# Side-chain replacements in an antibody Fv directed at an anti-sigma factor antagonist

The target is an anti-sigma factor antagonist from the bacterial family Ectothiorhodospiraceae. Its binding site spans two helical segments and the adjoining loops, and presents both nonpolar and charged side chains.

Target sequence: MQVNEETIDGVLVVSPAGRLDSNTSPEFEAHLFQRMEEHPSLVIRFGDVDYISSAGLRVMLMTAKKVKQNGGRLVLCEIGDPIREVFEISGFLTILEVCDDPRGAVERVNA

Starting Fv: VH: QVQLVQSGAEVKKPGASVKVSCKAFGYLSPGDQIHWVRQAPGQGLEWVGWININIGAKNYAQKFQGRVTMTRDTSISTAYMELSRLRSDDTAVYYCARLDWALGALDIWGQGTMVTVSS VL: DIQMTQSPSSVSASVGDRVTIACRASESDEKEVNWYQQRPGKAPQLLIYATSKLQSGVPSRFSGSGSGTDFTLTINSLQPEDFATYYCQQPQIYTATFGGGTKLEIK

Co-folded model of the target and the binder:
């Protein structure tokens, strides 16, 4: 799984591509947790994510928990309809902070 | 440590309803789910559905749609499973189990509640 | 519509034997499995999560492996207390489907 990064207004923006499933989620989780050592807040762009499994959802929730422990915020953006449906059915939209685009997400992190 | 304690055994007649409770002692993370799993005598485990006590999201196995209702009371950290229009083949031990969202697994189980449906 | 197929449905073995139980998931994007042990008259207990990770307190003679749709639970050096039924489960976003179980009988 490819993971791209950029920094926008001091906020780390992470862009995974492909599938967040049981094969790819451990590597992605390790990457995020390493990056959180120096970045208390994160934005994750789902624009290139085709699929998310329960393993991928666990990574999002664990990341949100860790970010909150560090005093930061996690905001997800660019969630396509198939991925959004997964979040809706699981009930995780009430736990995870979501907005439309990375600029809006960065504004929320810096608010 | 989380601990799940279920309500006591029930004996019901066909056509009645039963409501089983599952009280969680200890902290439940916002993503944690309470699953209901039943086991008829001599049979395997059968998933009934889940409810998240904290956020209220729920999902039922298709076999039980229309007959099962899962509810919760956040003030006492308790999940409920109500099964209506009982039949003799609903006789089973009903377990509640916590899905730990970090593990993705049912790591804590209640002691089970025997529900017997007989005339 | 995820189905979990376990084999064998029962197995008889002696103390000290190595026992392997198989679990096959129907086509699914979830590529990990949990394993549970249920002793007679008791609630199930988690043994292994994420295919190969042992739950706290589980003896090291238990191990899990697998990839794709094929998964195994292995018990090295079978002990008398391992007499139980074993269930695999593939975690799913919507459901928590169990395999049909494998009854392990000692002797």
């Amino acid at each position: 799984m490819q993971v791209n990064e950029e920094t926008i207004d001091g906020v780390l923006v992470v862009s995974p591509a492909g599938r967040l499933d049981s094969n790819t989620s451990p590597e992605f989780e390790a990457h995020l947790f390493q990056r959180m050592e120096e970045h208390p807040s994160l934005v994750i762009r789902f624009g290139d994510v085709d699929y998310i499994s329960s393993a991928g959802l666990r990574v999002m929730l664990m990341t949100a928990k860790k970010v909150k422990q560090n005093g930061g915020r996690l905001v997800l953006c660019e969630i396509g309809d198939p991925i959004r449906e997964v979040f809706e059915i699981s009930g995780f939209l009430t736990i995870l902070e979501v907005c439309d685009d990375p600029r809006g997400a960065v504004e929320r992190v810096n608010a | 440590q989380v601990q799940l304690v279920q309500s006591g055994a029930e004996v019901k007649k066909p056509g009645a309803s039963v409501k089983v409770s599952c009280k969680a002692f200890g902290y439940l993370s916002p993503g944690d789910q309470i699953h209901w799993v039943r086991q008829a005598p001599g049979q395997g485990l059968e998933w009934v559905g889940w409810i998240n006590i904290n956020i209220g999201a729920k999902n039922y196995a298709q076999k039980f749609q229309g007959r099962v209702t899962m509810t919760r009371d956040t003030s006492i950290s308790t999940a409920y499973m109500e099964l209506s229009r009982l039949r003799s083949d609903d006789t089973a031990v009903y377990y509640c189990a916590r899905l730990d969202w970090a593990l993705g697994a049912l790591d804590i189980w209640g002691q089970g509640t025997m529900v017997t449906v007989s005339s | 519509d995820i189905q979990m197929t376990q084999s064998p449905s029962s197995v008889s073995a002696s103390v000290g034997d190595r026992v392997t139980i198989a679990c096959r998931a129907s086509e699914s994007d979830e590529k990990e499995v949990n394993w549970y042990q249920q002793r007679p008259g008791k609630a199930p207990q988690l043994l292994i999560y994420a295919t190969s990770k042992l739950q706290s307190g589980v003896p090291s003679r238990f191990s899990g492996s697998g990839s794709g749709t094929d998964f195994t639970l292995t018990i090295n050096s079978l002990q008398p207390e391992d007499f139980a039924t074993y269930y695999c489960q593939q975690p799913q976003i919507y459901t928590a489907t169990f395999g049909g179980g494998t009854k392990l009988e000692i002797k």

Binder residues carry the prefix VH or VL, and unprefixed residues belong to the target. Numbering runs sequentially along each chain and follows no antibody convention. All structures and binding effects described here are computed, and none has been measured.

(1) Carrying VH G31I, the Fv is predicted to bind far better than the starting design. The glycine in CDR-H1 only grazes Leu61, Phe92 and Ile95 of the target, whereas isoleucine rests against all three and against Gly91. Nearby, VH Trp50 shifts from Ser90 to Ile89, and VH Ile55 leaves Gly91 and Ile95. The gain probably comes from covering a hydrophobic patch that glycine, lacking a side chain, leaves open. This variant becomes the current lead.

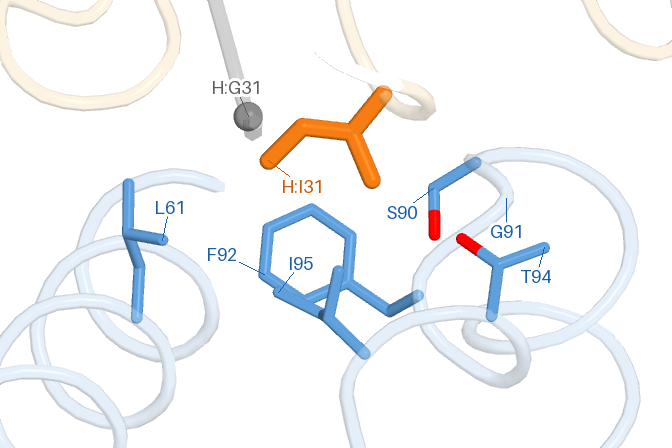
VH G31I beside target Leu61, Phe92 and Ile95, with the old residue in gray, the new side chain in orange and target residues in blue. These views use one predicted model apiece and draw its polar contacts as dashes; the discussion ignores those that don't recur across predictions.

(2) In silico, VH G104I/VL P91I should raise affinity for the target. In CDR-H3, the glycine makes marginal contact with Arg58, while the isoleucine lies against both Ser54 and Arg58. In CDR-L3, the old and new residues alike only brush Ser54. VL Lys31 takes over packing against Ser22 from VL Glu32, and VL Ile93 loses Ser54. The contacts suggest that VH Ile104 fills vacant space, but neither replacement is tested alone, so the credit belongs to the pair. Both are carried forward in the current lead.

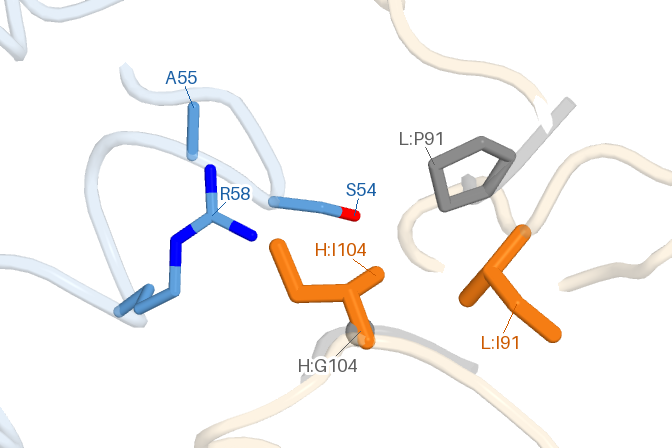
VH G104I/VL P91I with target Ser54, Ala55 and Arg58.

(3) With VH I31T, the modelled interaction is essentially undisturbed. Threonine keeps the contacts with Phe92 and Ile95 while giving up Leu61 and Gly91. Like isoleucine, it branches at the beta carbon and bears a methyl group, which may cover enough of the patch. The current lead retains isoleucine.

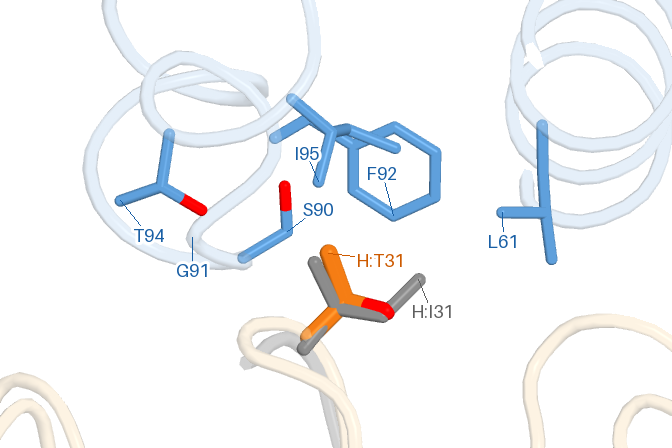
VH I31T with target Leu61, Gly91, Phe92 and Ile95.

(4) The computed interface of the VL D29L variant is likely worse than that of the current lead. This CDR-L1 aspartate forms a salt bridge with Arg19, packs against and hydrogen-bonds to Tyr51, and makes a backbone hydrogen bond to Ser22, although it sits near the like charge of Asp21. Leucine holds no stable contact. VL Glu30 also loses its hydrogen bonds to Ser54 and approaches Asp21, while VH Ala102 gains a backbone hydrogen bond to Arg58. A nonpolar side chain seems to unsettle the loop on this polar surface, and the replacement is dropped.

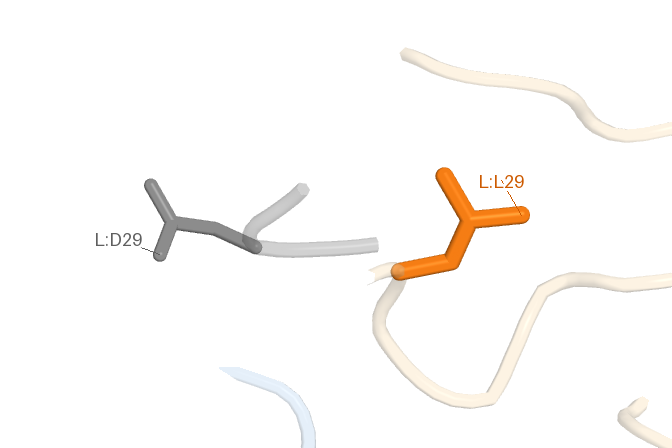
VL D29L, with the old binder laid onto the new pose and no target residue close enough to be drawn.

(5) The predicted grip of the VH P30L/I104L variant on the target loosens. In CDR-H1, VH Leu30 meets Thr94, where proline only skims Thr94 and Ile95. VH Leu104 touches Ser54 and Arg58, as isoleucine does. Gly91 passes from VH Ile31 to VH Ile55, and VL Ile93 regains Ser54. These contacts do not explain the decline. Lost proline rigidity or altered side-chain branching could contribute, but the two cannot be separated, and neither replacement is kept.

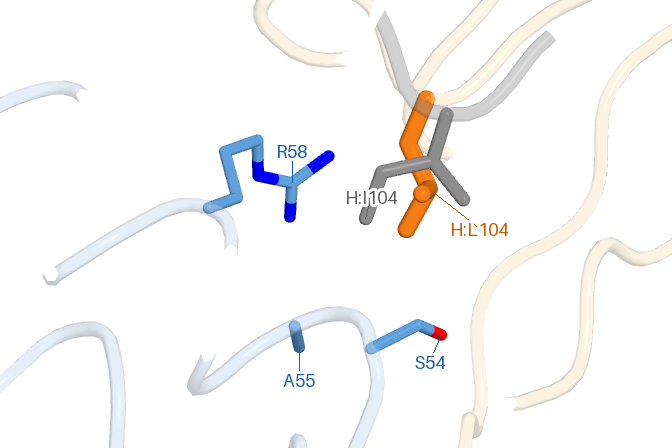
VH I104L with target Ser54, Ala55 and Arg58.

(6) Carrying VL K31N, the Fv is expected to bind much like the current lead. The CDR-L1 lysine lies against Ser22 and Asn23 and makes a backbone hydrogen bond to Ser22. Asparagine preserves both Ser22 contacts and exchanges the packing on Asn23 for a hydrogen bond. VL Ile91 gains a backbone hydrogen bond to Ser54, while VL Asp29 loses its bond to Tyr51. The changes may offset one another, and lysine stays.

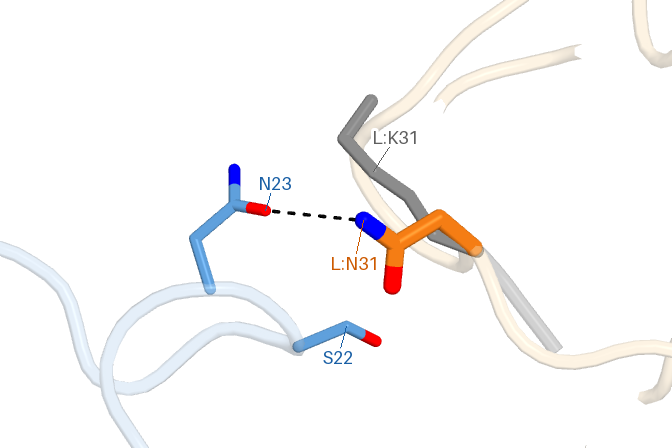
VL K31N with target Ser22 and Asn23.

(7) In silico, VL K31H should not appreciably alter affinity. Histidine, like asparagine, keeps the Ser22 contacts and hydrogen-bonds to Asn23, and the bond from VL Asp29 to Tyr51 again disappears. The similar behavior of three polar residues suggests that their shared backbone bond matters more than the lysine charge. The current lead is unchanged.

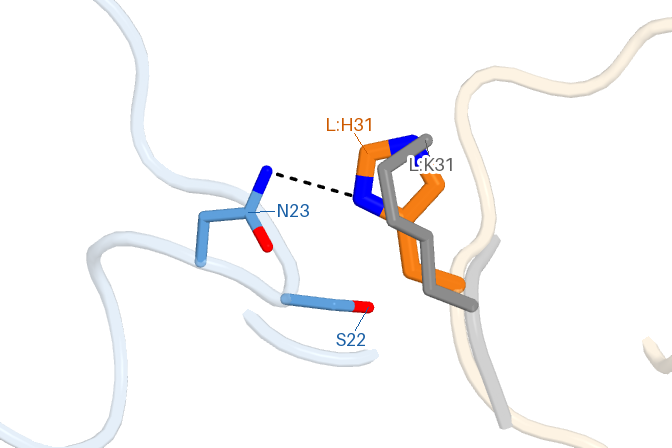
VL K31H with target Ser22 and Asn23.

(8) Due to VH I31S/VL D29W, the modelled interaction is undermined. Serine retains only Phe92 from the patch that isoleucine covers. Tryptophan gives up the salt bridge and hydrogen bonds of aspartate and scarcely reaches Ser22 and Tyr51. Both positions lose contacts, so either or both could be responsible, and the pair is set aside.

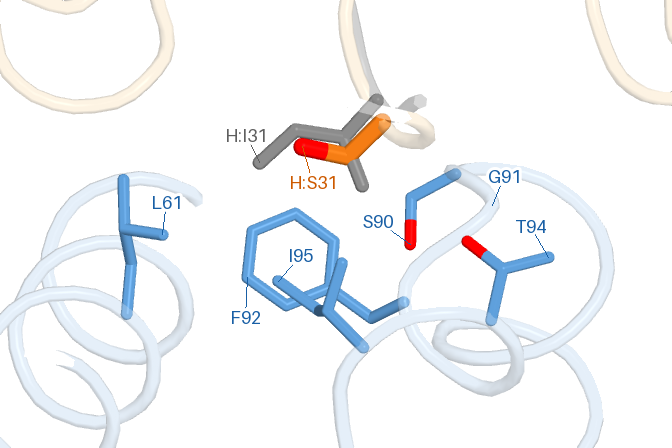
VH I31S with target Leu61, Phe92 and Ile95.

(9) The computed interface of the VL D29E variant is likely on a par with that of the current lead. Glutamate maintains the salt bridge to Arg19 and still leans on Tyr51. It loses the hydrogen bonds to Ser22 and Tyr51 but also escapes the nearby charge of Asp21, which may be an even exchange. Aspartate is retained.

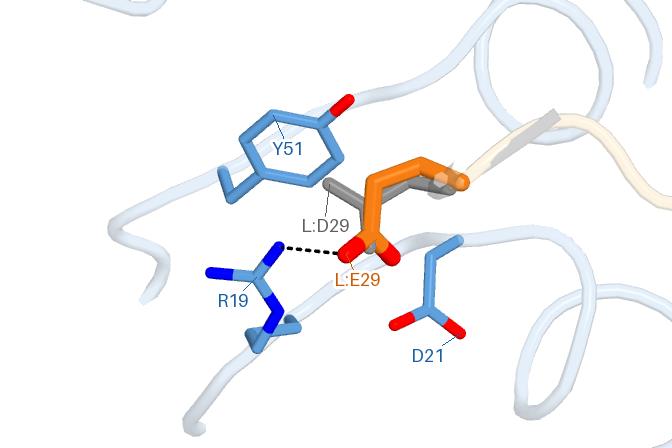
VL D29E with target Arg19, Asp21 and Tyr51.

(10) The predicted grip of the VH W101E variant loosens greatly. In the current lead, this CDR-H3 tryptophan lies across Ser54, Leu57 and Phe92, whereas glutamate reaches only Leu61. VH Ile31 also loses Gly91 and VH Trp50 loses Ile89, and new VL hydrogen bonds to Ser53 and Ser54 evidently do not compensate. The likely cost is the removal of a broad aromatic surface, together with the placement of a charge among hydrophobic residues. Tryptophan stays.

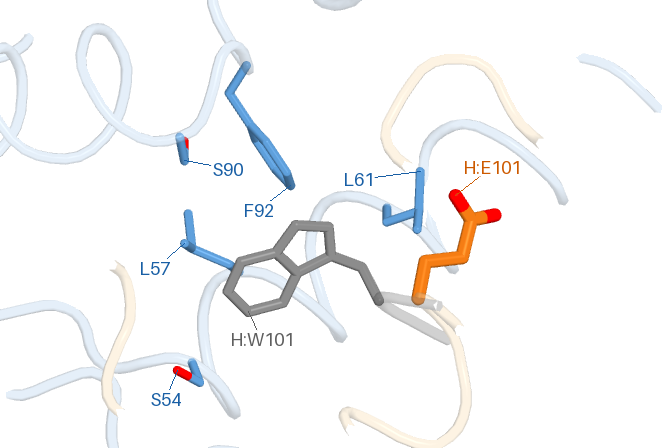
VH W101E with target Ser54, Leu57, Leu61 and Phe92.

(11) Carrying VH I31W/W101K, the Fv is predicted to bind worse than the current lead. VH Trp31 reaches the same target residues as isoleucine, and VH Pro30 gains Thr94, but VH Lys101 keeps only Phe92. The lost contacts and the preceding variant point toward VH position 101, although a penalty from the bulkier VH Trp31 cannot be excluded. Neither replacement is adopted.

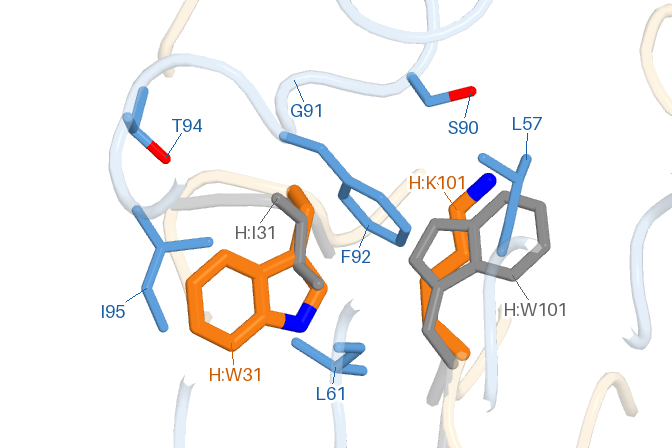
VH I31W/W101K with target Leu57, Leu61, Phe92 and Ile95.

(12) In silico, VH A102Y should leave affinity about where it is. The CDR-H3 alanine lies just within reach of Arg58, Leu61 and Met62. Tyrosine settles against Leu61, Met62 and Lys65, and VL Glu30 gains contact with Ser53. The added packing brings no evident benefit, perhaps because it falls at the edge of the site. Alanine remains.

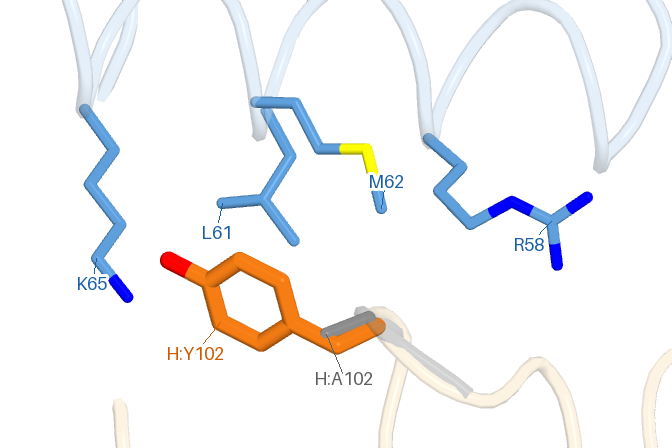
VH A102Y with target Arg58, Leu61, Met62 and Lys65.

(13) With VL D29S, the modelled interaction is largely undisturbed. Serine only brushes Tyr51 and Ser53, forfeiting the salt bridge and hydrogen bonds of aspartate. The bridge to Arg19 therefore appears dispensable, possibly because repulsion from Asp21 vanishes with it. Since leucine also loses the bridge yet fares worse, compatibility with polar surroundings seems to matter more than charge. The current lead keeps aspartate.

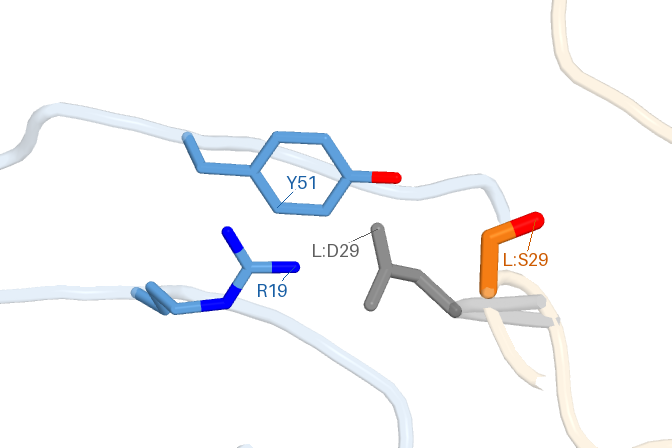
VL D29S with target Arg19 and Tyr51.

(14) The computed interface of VH A102W/VL D29Y is likely poorer than that of the current lead. VH Trp102 meets Leu61, Met62 and Lys65, just as the tolerated tyrosine does there. VL Tyr29 exchanges the bonds of aspartate for glancing contacts with Arg19, Asp21, Tyr51 and Ser53. Bulk at VL position 29 is the more plausible cause, though this variant does not isolate it. The pair is not carried forward.

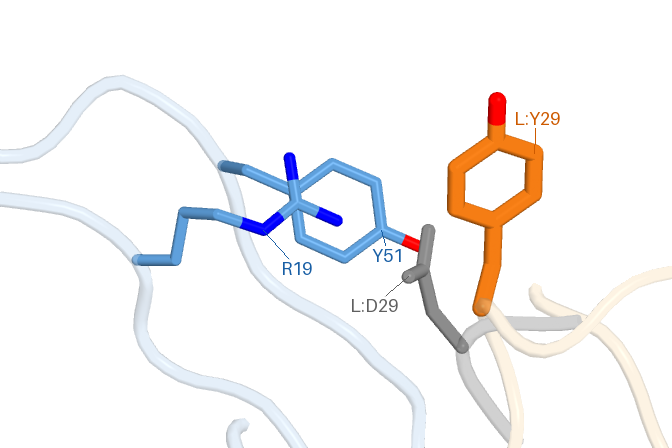
VL D29Y with target Arg19 and Tyr51.

(15) The predicted grip of the VL Y94P variant loosens. Tyrosine and proline both contact Ile89 from CDR-L3, so the visible differences lie elsewhere. VL Asp29 loses Tyr51, and VL Glu30 loses its hydrogen bond to the Ser54 backbone, while VL Gln92 and VL Ile93 gain hydrogen bonds to Tyr51 and Ser54, respectively. Proline may reshape the loop and disturb neighboring CDR-L1, or simply offer Ile89 less surface. Tyrosine is retained.

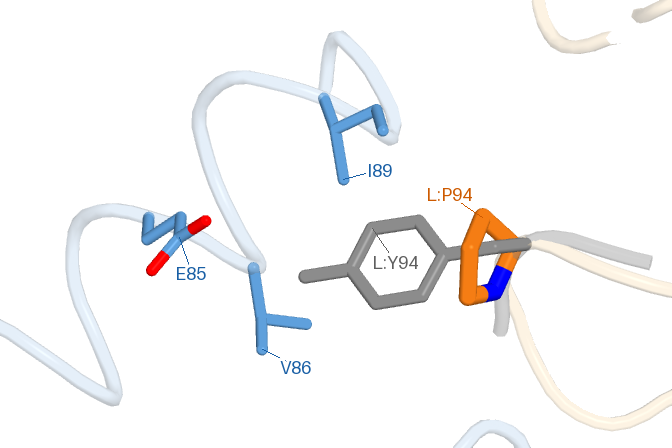
VL Y94P with target Glu85, Val86 and Ile89.

The best design overall is variant 2, which carries VH G31I/G104I and VL P91I. It is predicted to bind far better than the starting Fv, and its interface is modelled with confidence.

Final Fv: VH: QVQLVQSGAEVKKPGASVKVSCKAFGYLSPIDQIHWVRQAPGQGLEWVGWININIGAKNYAQKFQGRVTMTRDTSISTAYMELSRLRSDDTAVYYCARLDWALIALDIWGQGTMVTVSS VL: DIQMTQSPSSVSASVGDRVTIACRASESDEKEVNWYQQRPGKAPQLLIYATSKLQSGVPSRFSGSGSGTDFTLTINSLQPEDFATYYCQQIQIYTATFGGGTKLEIK

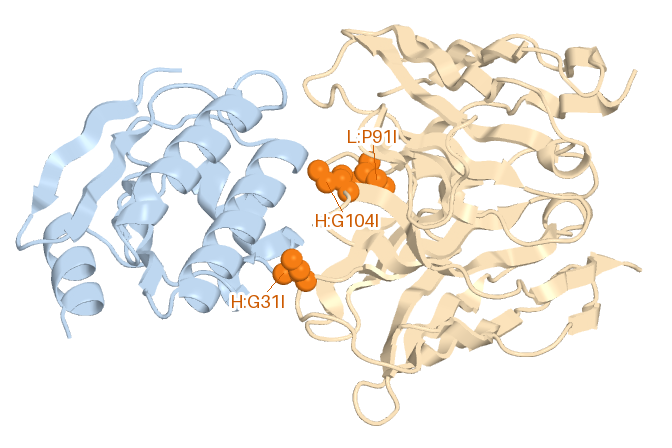
The final complex, with the target in pale blue, the binder in pale orange and the side chains that differ from the start as orange spheres.

Taken together, the predictions favor a binder that covers the hydrophobic surface formed by target Leu57, Leu61, Phe92 and Ile95. This calls for tryptophan at VH 101 and a side chain such as isoleucine at VH 31, where threonine does about as well. Isoleucines at VH 104 and VL 91 are favored as a pair. VL Tyr94 and VH Trp50 cover Ile89, and VL Ile93 meets Leu57 and Val86, although of these three only the tyrosine is varied.

On the polar side, the predictions favor an acidic or small polar residue at VL 29 and accept lysine, asparagine or histidine at VL 31. VL Glu30 and VL Glu32, both untested, bond to Ser54 and Arg58, respectively. Enlarging VH 102 brings no expected gain. The choices to avoid are glycine at VH 31, glutamate and probably lysine at VH 101, leucine and probably aromatic residues at VL 29, and proline at VL 94.